The starting design is a 94-residue helical minibinder modelled against glycogen synthase from Neisseria meningitidis.

Target sequence: MFCTVSHLRRLKGHDVLLTAFARALAQCPQLRLNIGGSGQEEQRLKQQAADLGITHAVTFLGALQPEAVLDLMRNSDAFVLASRTETFGVVYIEALSQGLPVIATRCGGAESIVSDGNGYLVPVDDDDALADALIKMYEHHSDFEPARLRENCLNEFGENAVIGRLIGIFRQAIAEYGKKIRVKYSGLTKIRTRRRSRRQYKSYGTDSLGASAP

Starting binder sequence: SKEAELRRLLDQAKEVHRSLADVAPEDEDPDIQAFIDLGGEIVAADSFDIPVEDLEELVDYAERITKKTKSILIISNALEFLHLLIQTAMLNVN

A model of the two together, with the target as the first chain:
Amino acid sequence: MFCTVSHLRRLKGHDVLLTAFARALAQCPQLRLNIGGSGQEEQRLKQQAADLGITHAVTFLGALQPEAVLDLMRNSDAFVLASRTETFGVVYIEALSQGLPVIATRCGGAESIVSDGNGYLVPVDDDDALADALIKMYEHHSDFEPARLRENCLNEFGENAVIGRLIGIFRQAIAEYGKKIRVKYSGLTKIRTRRRSRRQYKSYGTDSLGASAP
Amino acid sequence: SKEAELRRLLDQAKEVHRSLADVAPEDEDPDIQAFIDLGGEIVAADSFDIPVEDLEELVDYAERITKKTKSILIISNALEFLHLLIQTAMLNVN
């Protein structure tokens, strides 16, 4: 039993996943796939599953509440997400923390998370490689020990440490953006105005006028 | 083109915002609701010129959300939405 959970957008690669799953299903008829989430691609993906003749083996679960996502993962044998891009790969970390081995793509964010010890990496947009990985995982998922996956995930990726780094990266980028806005308008007399409707009082006591428009 | 890429990024942000609004509990977390409300105002303005103060507020809400909720879908969508807005703002200013 494979699961995937994401918003159903083109960047999540479910079109490639369905094509790969159809090929894998032809060799392994007992394969099953549960797709959690909703989004603009949902109707197109359901039509693709019908066109591929795999609707008996693929279930679209719709939007899932947080508790239902955990139940889905606990009742699955492996997690798969064939994203075209992932900046941080937080969903792979969640699957590993639930004891699921993962199939991921080399999409920018997964390569620092997924290794031989916890799953397989395949190229982006490679339905043949993804089909091979699905078959390999179906045959070998029991070689991954759930308790060891959870322990290693906690030790290496502790949820707060990864998320804290991401928040820090965002704060740094926002600060850089603010500096670029000041530089861009510092030599000009025209300032784009778009003040919010009401002044906010902040607990930090920011009362200085040092942030005057350039 | 730069304008086409900006439109793509902002349209993607609108989609992620809609998904976040669909999965979030309506009446359980004021930080999630504040994030969704401010995000909605930003995308409804349909402007590539995103106020830095709005991004600063969004990241503050996002940090509190990540510390309080166990939902990977909510955390993932909030972080992705914020990332897309930052990318839009940085591309527009360059």
């Amino acid at each position: 039993m494979f699961c995937t959970v994401s918003h159903l957008r083109r960047l999540k690669g479910h079109d490639v996943l369905l094509t790969a799953f159809a090929r894998a299903l032809a060799q392994c008829p007992q394969l099953r796939l549960n797709i959690g989430g909703s989004g603009q691609e949902e109707q197109r993906l359901k039509q693709q599953a019908a066109d591929l003749g795999i609707t008996h083996a693929v279930t679209f679960l719709g939007a899932l509440q947080p508790e239902a996502v955990l139940d889905l993962m606990r009742n699955s044998d492996a997690f798969v997400l064939a994203s075209r891009t992932e900046t941080f790969g937080v969903v792979y970390i969640e699957a590993l923390s639930q004891g699921l081995p993962v199939i991921a793509t080399r999409c920018g964010g997964a390569e620092s998370i997924v290794s031989d010890g916890n799953g397989y990496l395949v190229p982006v947009d490679d339905d043949d490689a993804l089909a091979d990985a699905l078959i390999k995982m179906y045959e070998h998922h029991s070689d991954f020990e759930p308790a060891r996956l959870r322990e290693n995930c906690l030790n290496e990726f502790g949820e707060n440490a990864v998320i804290g780094r991401l928040i820090g990266i965002f704060r740094q980028a926002i600060a850089e953006y603010g500096k670029k806005i000041r530089v861009k308008y510092s030599g000009l007399t025209k300032i784009r105005t778009r003040r919010r409707s009401r002044r906010q009082y902040k607990s930090y006591g920011t009362d200085s006028l040092g942030a005057s428009a350039p | 083109s730069k304008e086409a890429e900006l439109r793509r990024l902002l349209d993607q942000a609108k989609e992620v915002h809609r998904s976040l609004a669909d999965v979030a509990p309506e009446d359980e977390d004021p930080d999630i609701q504040a994030f969704i409300d401010l995000g909605g105002e930003i995308v409804a303005a349909d402007s590539f010129d995103i106020p830095v103060e709005d991004l600063e507020e969004l990241v503050d809400y996002a940090e509190r959300i990540t510390k309080k909720t166990k939902s990977i879908l909510i955390i993932s969508n909030a972080l992705e939405f914020l990332h897309l807005l930052i990318q839009t703002a940085m591309l527009n200013v360059n």

Binder helices 3 and 4 lie along a largely hydrophobic face of the target. The binder's L79, L82, H83 and I86 gather around target F170, while its V52, L55, A89, M90 and V93 meet target Y177. Binder D60 and E63 form salt bridges with target R171, and binder S19 and E80 reach a polar target loop bearing H7 and R9. Nothing here was tested at the bench, so all structures and effects on binding are a model's predictions. Below, residues belong to the binder unless marked as the target's.

## Mutant 1

V16T and S71D replace residues that only graze target R9 and P66, respectively. The pair is predicted to be tolerated, with no clear gain, so the starting sequence remains the working design. In a shifted pose, T16 hydrogen-bonds to target R9 and D71 rests against target P66. Added contacts evidently need not improve a design.

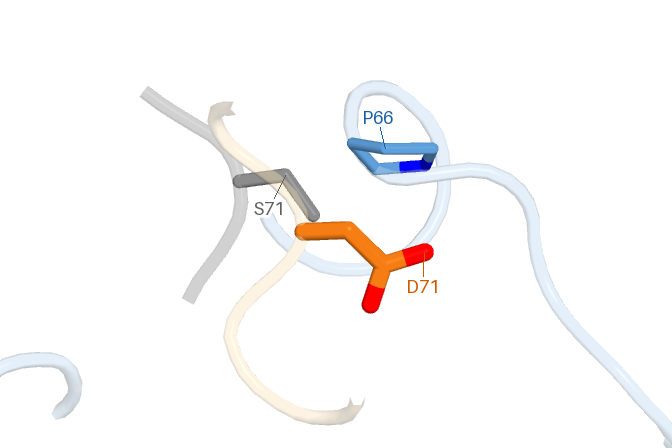
S71D beside target P66, with the old side chain gray, the new one orange and the target residue blue. Here and below, any dashes link polar atoms that lie close in one sampled model; the description keeps to bonds found in a majority of the models.

## Mutant 2

D60L removes an acid paired with target R171, while A89M, M90I and V93W alter neighbors of target Y177. The mutant underperforms in silico and is dropped. W93 reaches target K184, but the pose moves, and both the D60 salt bridge and the backbone hydrogen bond from I50 to target Y177 disappear. These losses may outweigh the added packing.

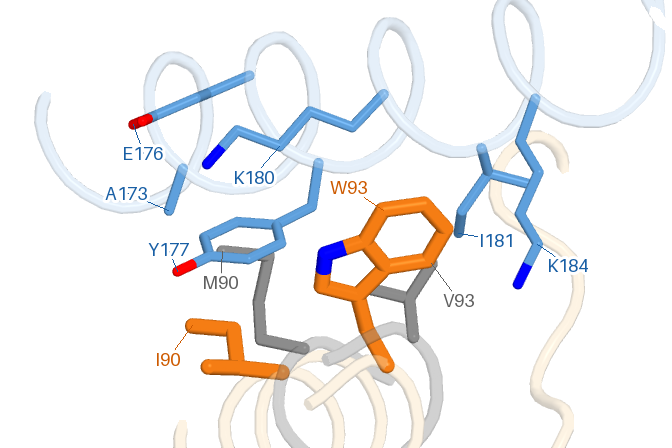
V93W and M90I with target E176, Y177, K180, I181 and K184.

## Mutant 3

V23W changes a residue without a stable partner. It comes with L73N, L79I and V93W, at positions touching target V5, F170 and Y177, respectively. The combination is predicted to be severely damaging. No reliable binding pose emerges, so contacts cannot show which edit is responsible.

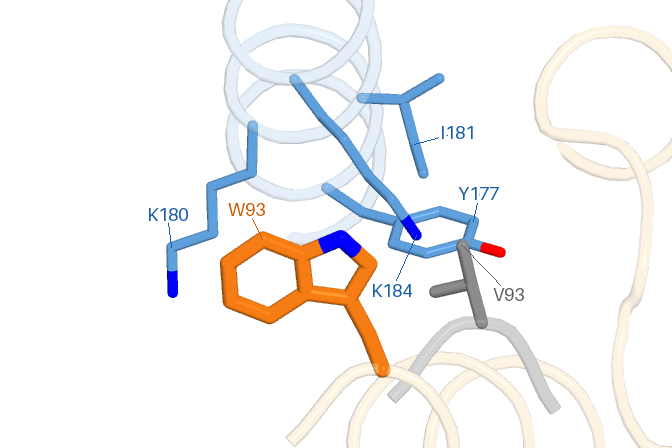
V93W with target Y177, K180, I181 and K184.

## Mutant 4

L79K replaces a leucine lying on target F170, N94V removes a side chain from a residue hydrogen-bonded to target K180, and V23R and D49R alter positions with little or no contact. This is expected to be a far weaker binder. It cannot be placed confidently on the target. Charge in a hydrophobic patch is one plausible cause, though no edit is isolated.

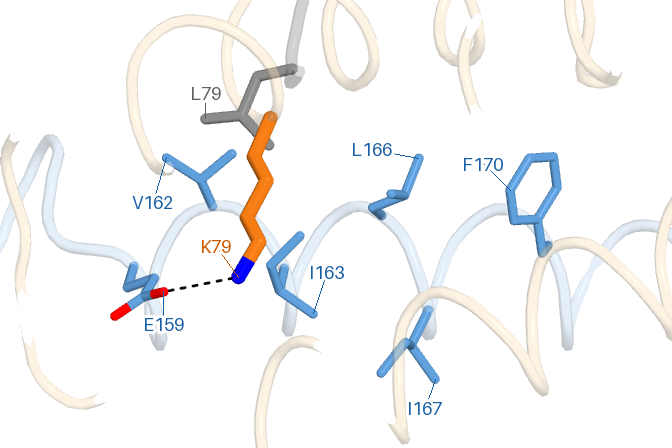
L79K with target I163, L166, I167 and F170.

## Mutant 5

V59I enlarges a residue touching target I167, R171 and I174, L82F enlarges one on target F170, and E5N lies outside the interface. The edits are predicted to be tolerated, and the working design is unchanged. I59 now also reaches target F170, and F82 reaches target I174. The patch seems to accept this extra bulk without rewarding it.

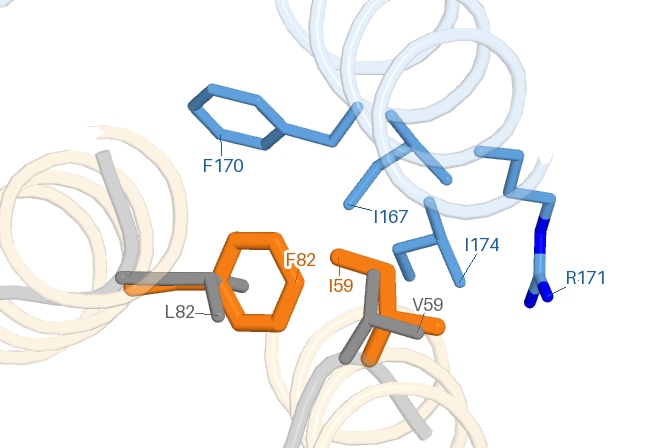
V59I and L82F with target I167, F170, R171 and I174.

## Mutant 6

E26N alters a loop residue with no lasting contact, while S71D and N77E alter residues that brush target P66 and H7, respectively. The mutant outperforms the working design in silico and replaces it, carrying all three edits forward. E77 hydrogen-bonds to target H7 and forms salt bridges with target R9 and K12, while D71 lies against target P66. An acid plausibly suits this basic patch, although its effect is not separated from the other edits.

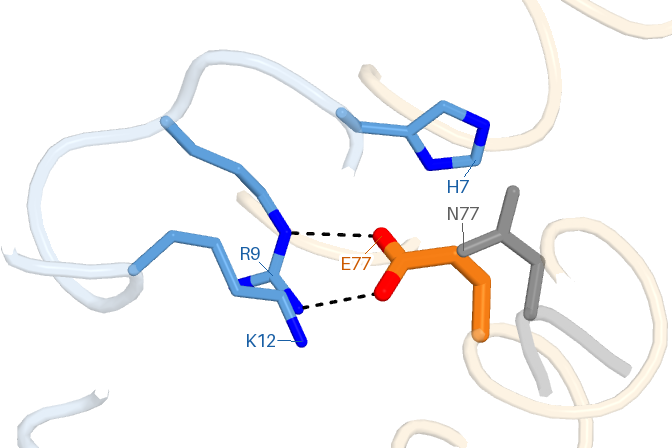
N77E with target H7, R9 and K12.

## Mutant 7

D60H and D71E change the partners of target R171 and P66. L79Y and I86L change residues that share target F170 and also touch target F88 and I174, respectively. The set is predicted to be highly damaging. Y79 extends to target L166 and I167, and L86 to target A173, but H60 loses the salt bridge. That loss, or the cost of burying a tyrosine hydroxyl, could outweigh the wider packing.

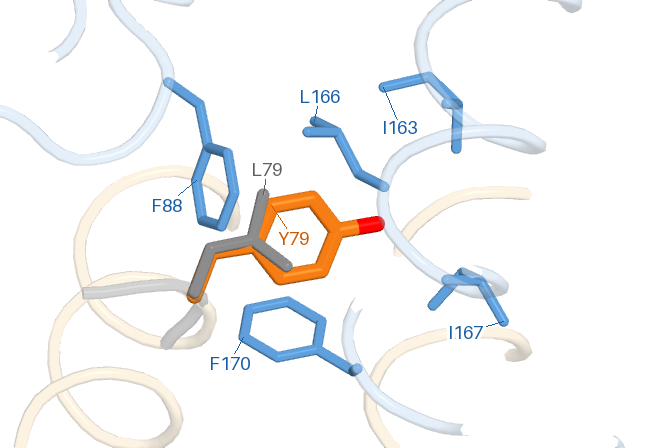
L79Y with target F88, L166, I167 and F170.

## Mutant 8

V16T replaces a valine now resting on target R9, and S19A replaces a serine hydrogen-bonded to target H7. The pair is predicted to be advantageous, and both edits enter the working design. T16 hydrogen-bonds to target R9, and A19 sits against target H7 and R9. D22 gains a hydrogen bond to target H7, while E80 trades its salt bridge for a hydrogen bond to target T87. Since V16T brings no gain within mutant 1, the benefit may depend on this wider rearrangement.

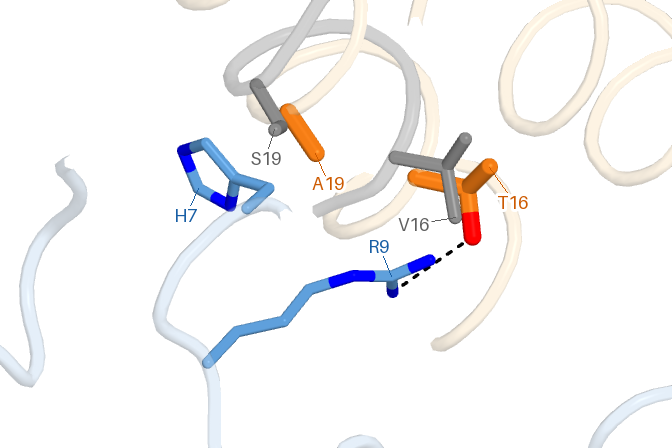
S19A and V16T with target H7 and R9.

## Mutant 9

E15K reverses a charge at the fringe of target R9 and Q40, E57L removes an acid grazing target R198, and L38I lies off the interface. The mutant underperforms by a wide margin in silico. K15 still skims target R9, and L57 has no stable partner. These small contact changes explain little, though repulsion between lysine and arginine may contribute.

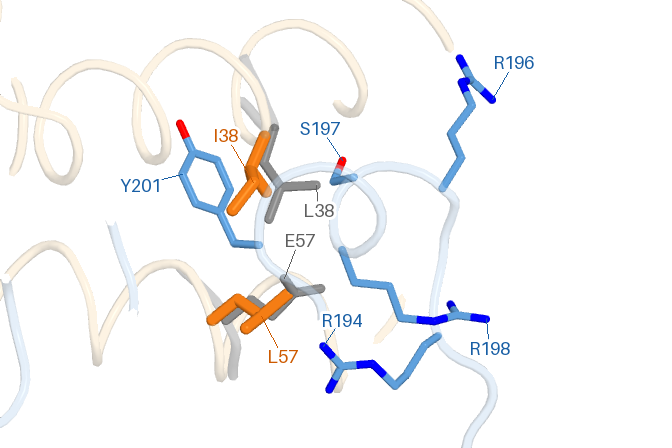
E57L and L38I with target R194, R196, R198 and Y201.

## Mutant 10

I72L changes a residue seated on target V90 and E94, and A89G trims one on target Y177. E57V and K70G alter light contacts with target R198 and P66. A much weaker binder is expected. V57 finds target Y201, but L72 leaves target V90 and G89 scarcely reaches target Y177. Poorer packing and the flexibility of two glycines may both matter.

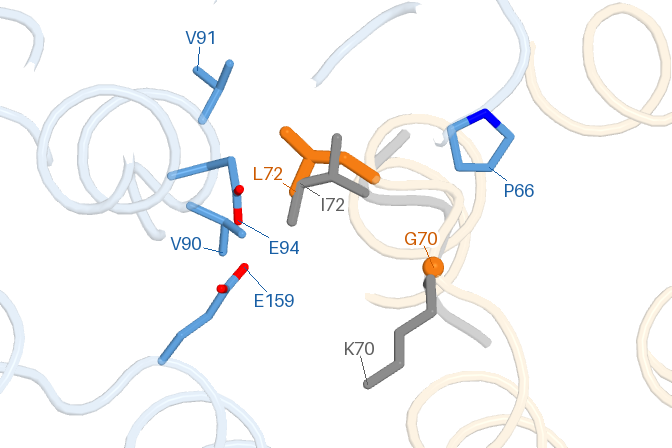
I72L and K70G with target P66, V90 and E94.

## Mutant 11

L55W enlarges a leucine against target I174 and Y177. It is joined by R18E, at a glancing contact with target Q40, and A34K, outside the interface. The edits are predicted to be strongly damaging. W55 keeps the same partners, but V52, V59 and I86 lose their hold on target G178, I167 and I174, respectively. The large ring may be displacing its neighbors.

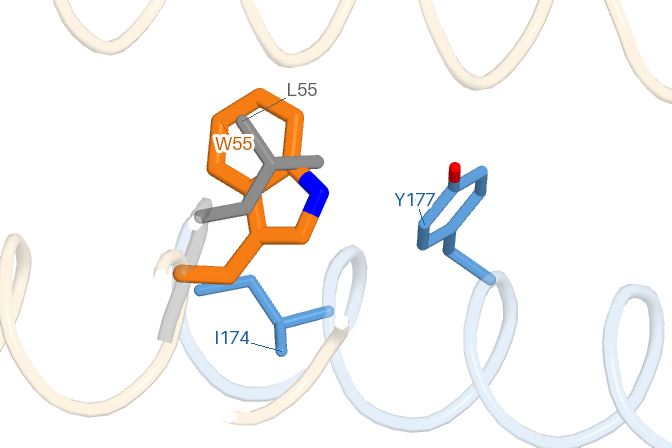
L55W with target I174 and Y177.

## Mutant 12

E15D, R18E and A62L change residues only loosely touching the target: E15 at its R9 and Q40, R18 at its Q40, and A62 at its I167. P25R changes a loop residue with no stable partner. This mutant is expected to be a stronger binder and becomes the working design. D15 forms a salt bridge with target R9, and L62 settles on target I167 and F170, while E18 and R25 make little or no contact. Charge pairing and fuller hydrophobic packing may share the credit.

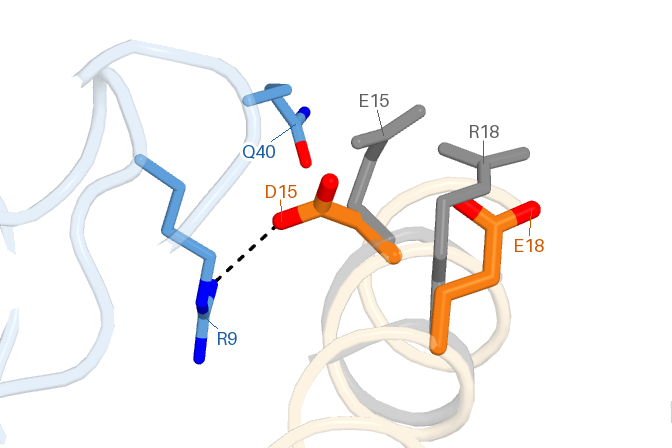
E15D and R18E with target R9 and Q40.

## Mutant 13

L79V shortens a residue touching target F88, L166 and F170, E80Y replaces an acid hydrogen-bonded to target T87, and L82F enlarges a neighbor of target F170. The mutant underperforms in silico. The pose shifts, Y80 lies on target L11 and T85, and the D15 salt bridge is lost. L82F is tolerated within mutant 5, which tentatively points to the other two edits.

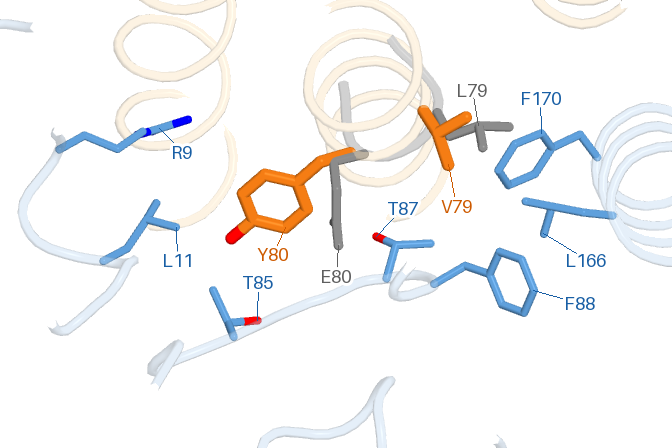
L79V and E80Y with target L11, T85, T87, F88, L166 and F170.

## Mutant 14

I72T alters the contact with target V90 and E94, L55F that with target I174 and Y177, and A19S that with target H7 and R9. Q12R changes a residue skimming target L11 and T85. The combination is predicted to be very damaging. The edited positions keep their partners, and T72 and S19 even add hydrogen bonds to target E94 and H7. L79 loses target L166, but the contacts hardly account for so large a drop.

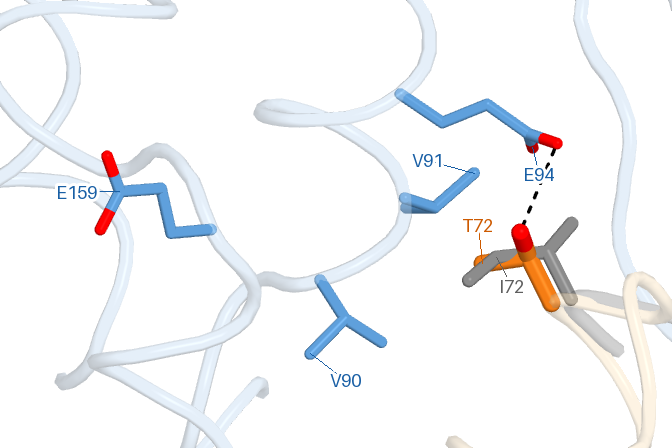
I72T with target V90, V91, E94 and E159.

## Mutant 15

L79R replaces the leucine among target F88, L166 and F170, E63I removes an acid paired with target R171, and D54G affects no stable contact. The result is expected to be a far weaker binder. In a shifted pose, R79 hydrogen-bonds to target T87 and the backbone of target F88, while I63 cannot form the salt bridge. The new bonds probably fail to repay that loss and the cost of a charge among hydrophobic residues.

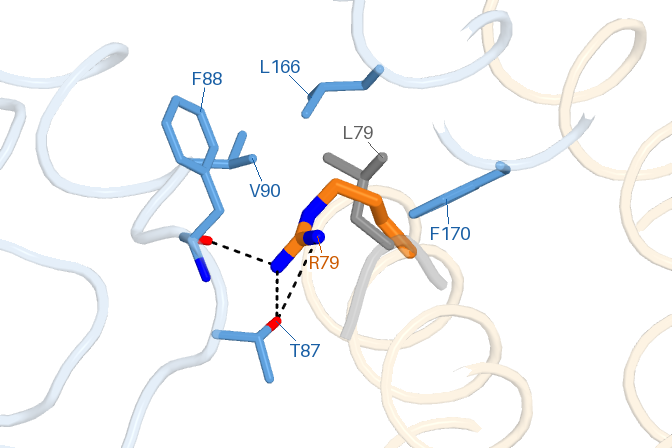
L79R with target T87, F88, L166 and F170.

## Mutant 16

E77N reverts the acid paired with target R9 and K12, and I86W enlarges a residue on target F170 and I174. The pair is predicted to be damaging. N77 only brushes target H7 and R9, while W86 leaves target F170 and hydrogen-bonds to the backbone of target A173. Lost charge pairing would agree with mutant 6, but altered packing may also contribute.

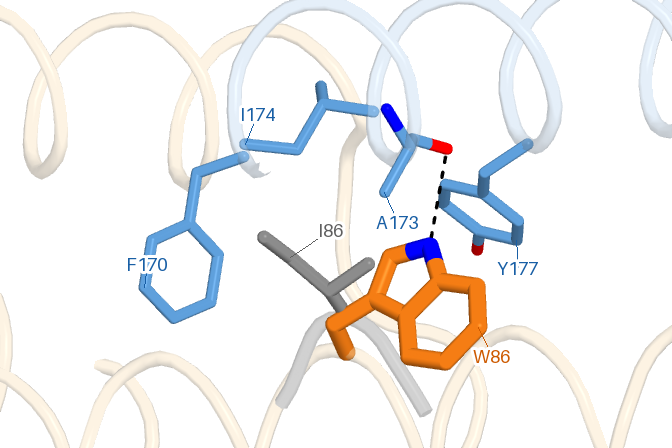
I86W with target F170, A173, I174 and Y177.

## Mutant 17

I86P replaces the same isoleucine on target F170 and I174, and I42F changes a helix 2 residue away from the target. A weaker binder is expected. The pose moves, and P86 retains only target I174. Proline lacks a backbone amide hydrogen, so it may distort helix 4 as well as covering less surface.

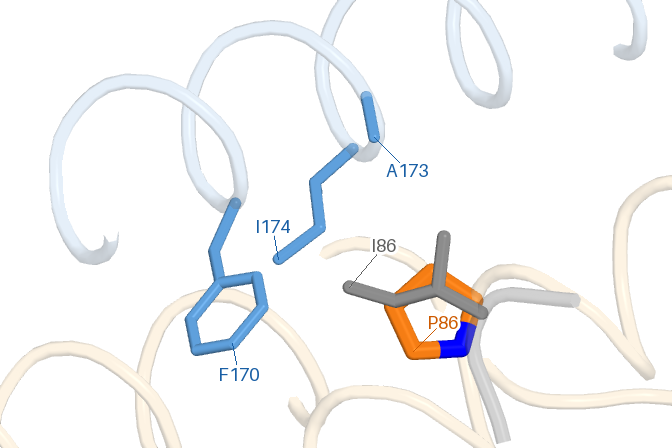
I86P with target F170, A173 and I174.

## Mutant 18

T16Y replaces a threonine that now only grazes target R9, and V52W enlarges a valine on target Y177 and G178. The pair is predicted to be tolerated but is not carried forward. Y16 lies against target R9 and L11, and W52 keeps the valine's partners. Both positions appear to have room for a ring, with no net benefit.

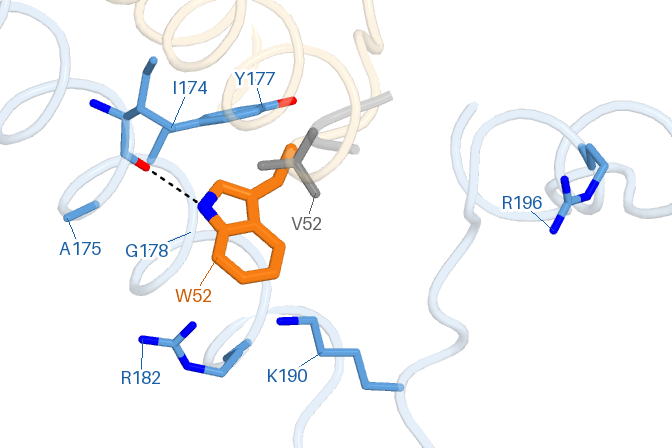
V52W with target I174, Y177 and G178.

## The final design and what the target favors

The best design is mutant 12, which far outperforms the start in silico and has a confidently predicted interface. It carries E15D, V16T, R18E, S19A, P25R, E26N, A62L, S71D and N77E.

Final binder sequence: SKEAELRRLLDQAKDTHEALADVARNDEDPDIQAFIDLGGEIVAADSFDIPVEDLEELVDYLERITKKTKDILIISEALEFLHLLIQTAMLNVN

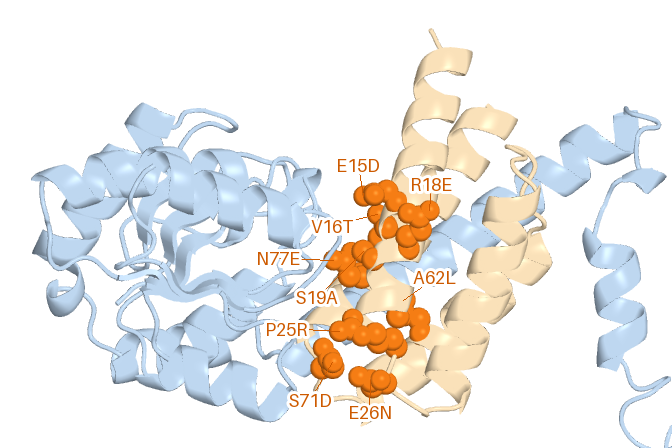
The final complex, with the target pale blue, the binder pale orange and side chains that differ from the start as orange spheres.

Because every mutant combines edits, preferences at single positions remain inferences. The predictions favor a mostly aliphatic core, with binder L55, V59, L62, L79, L82 and I86 joining H83 over the target surface around F170 and I174. At one end, binder I72 covers target V90. At the other, binder V52, A89, M90 and V93 surround target Y177, which also bonds to the backbone of binder I50.

Around that core, the predictions favor acids facing the target's basic residues: binder D15 and E77 toward target R9, E77 also toward target K12, and binder D60 and E63 toward target R171. A small residue at binder position 19, with D22 nearby, appears to suit target H7.

Larger side chains are tolerated without gain at binder positions 16, 52, 59 and 82. The predictions disfavor designs that remove the paired acids, put aromatic rings at position 55, replace I72 or I86, or introduce glycine or proline into the interface helices. They most consistently favor keeping leucine at position 79, since every mutant with a charged, aromatic or beta-branched residue there underperforms in silico.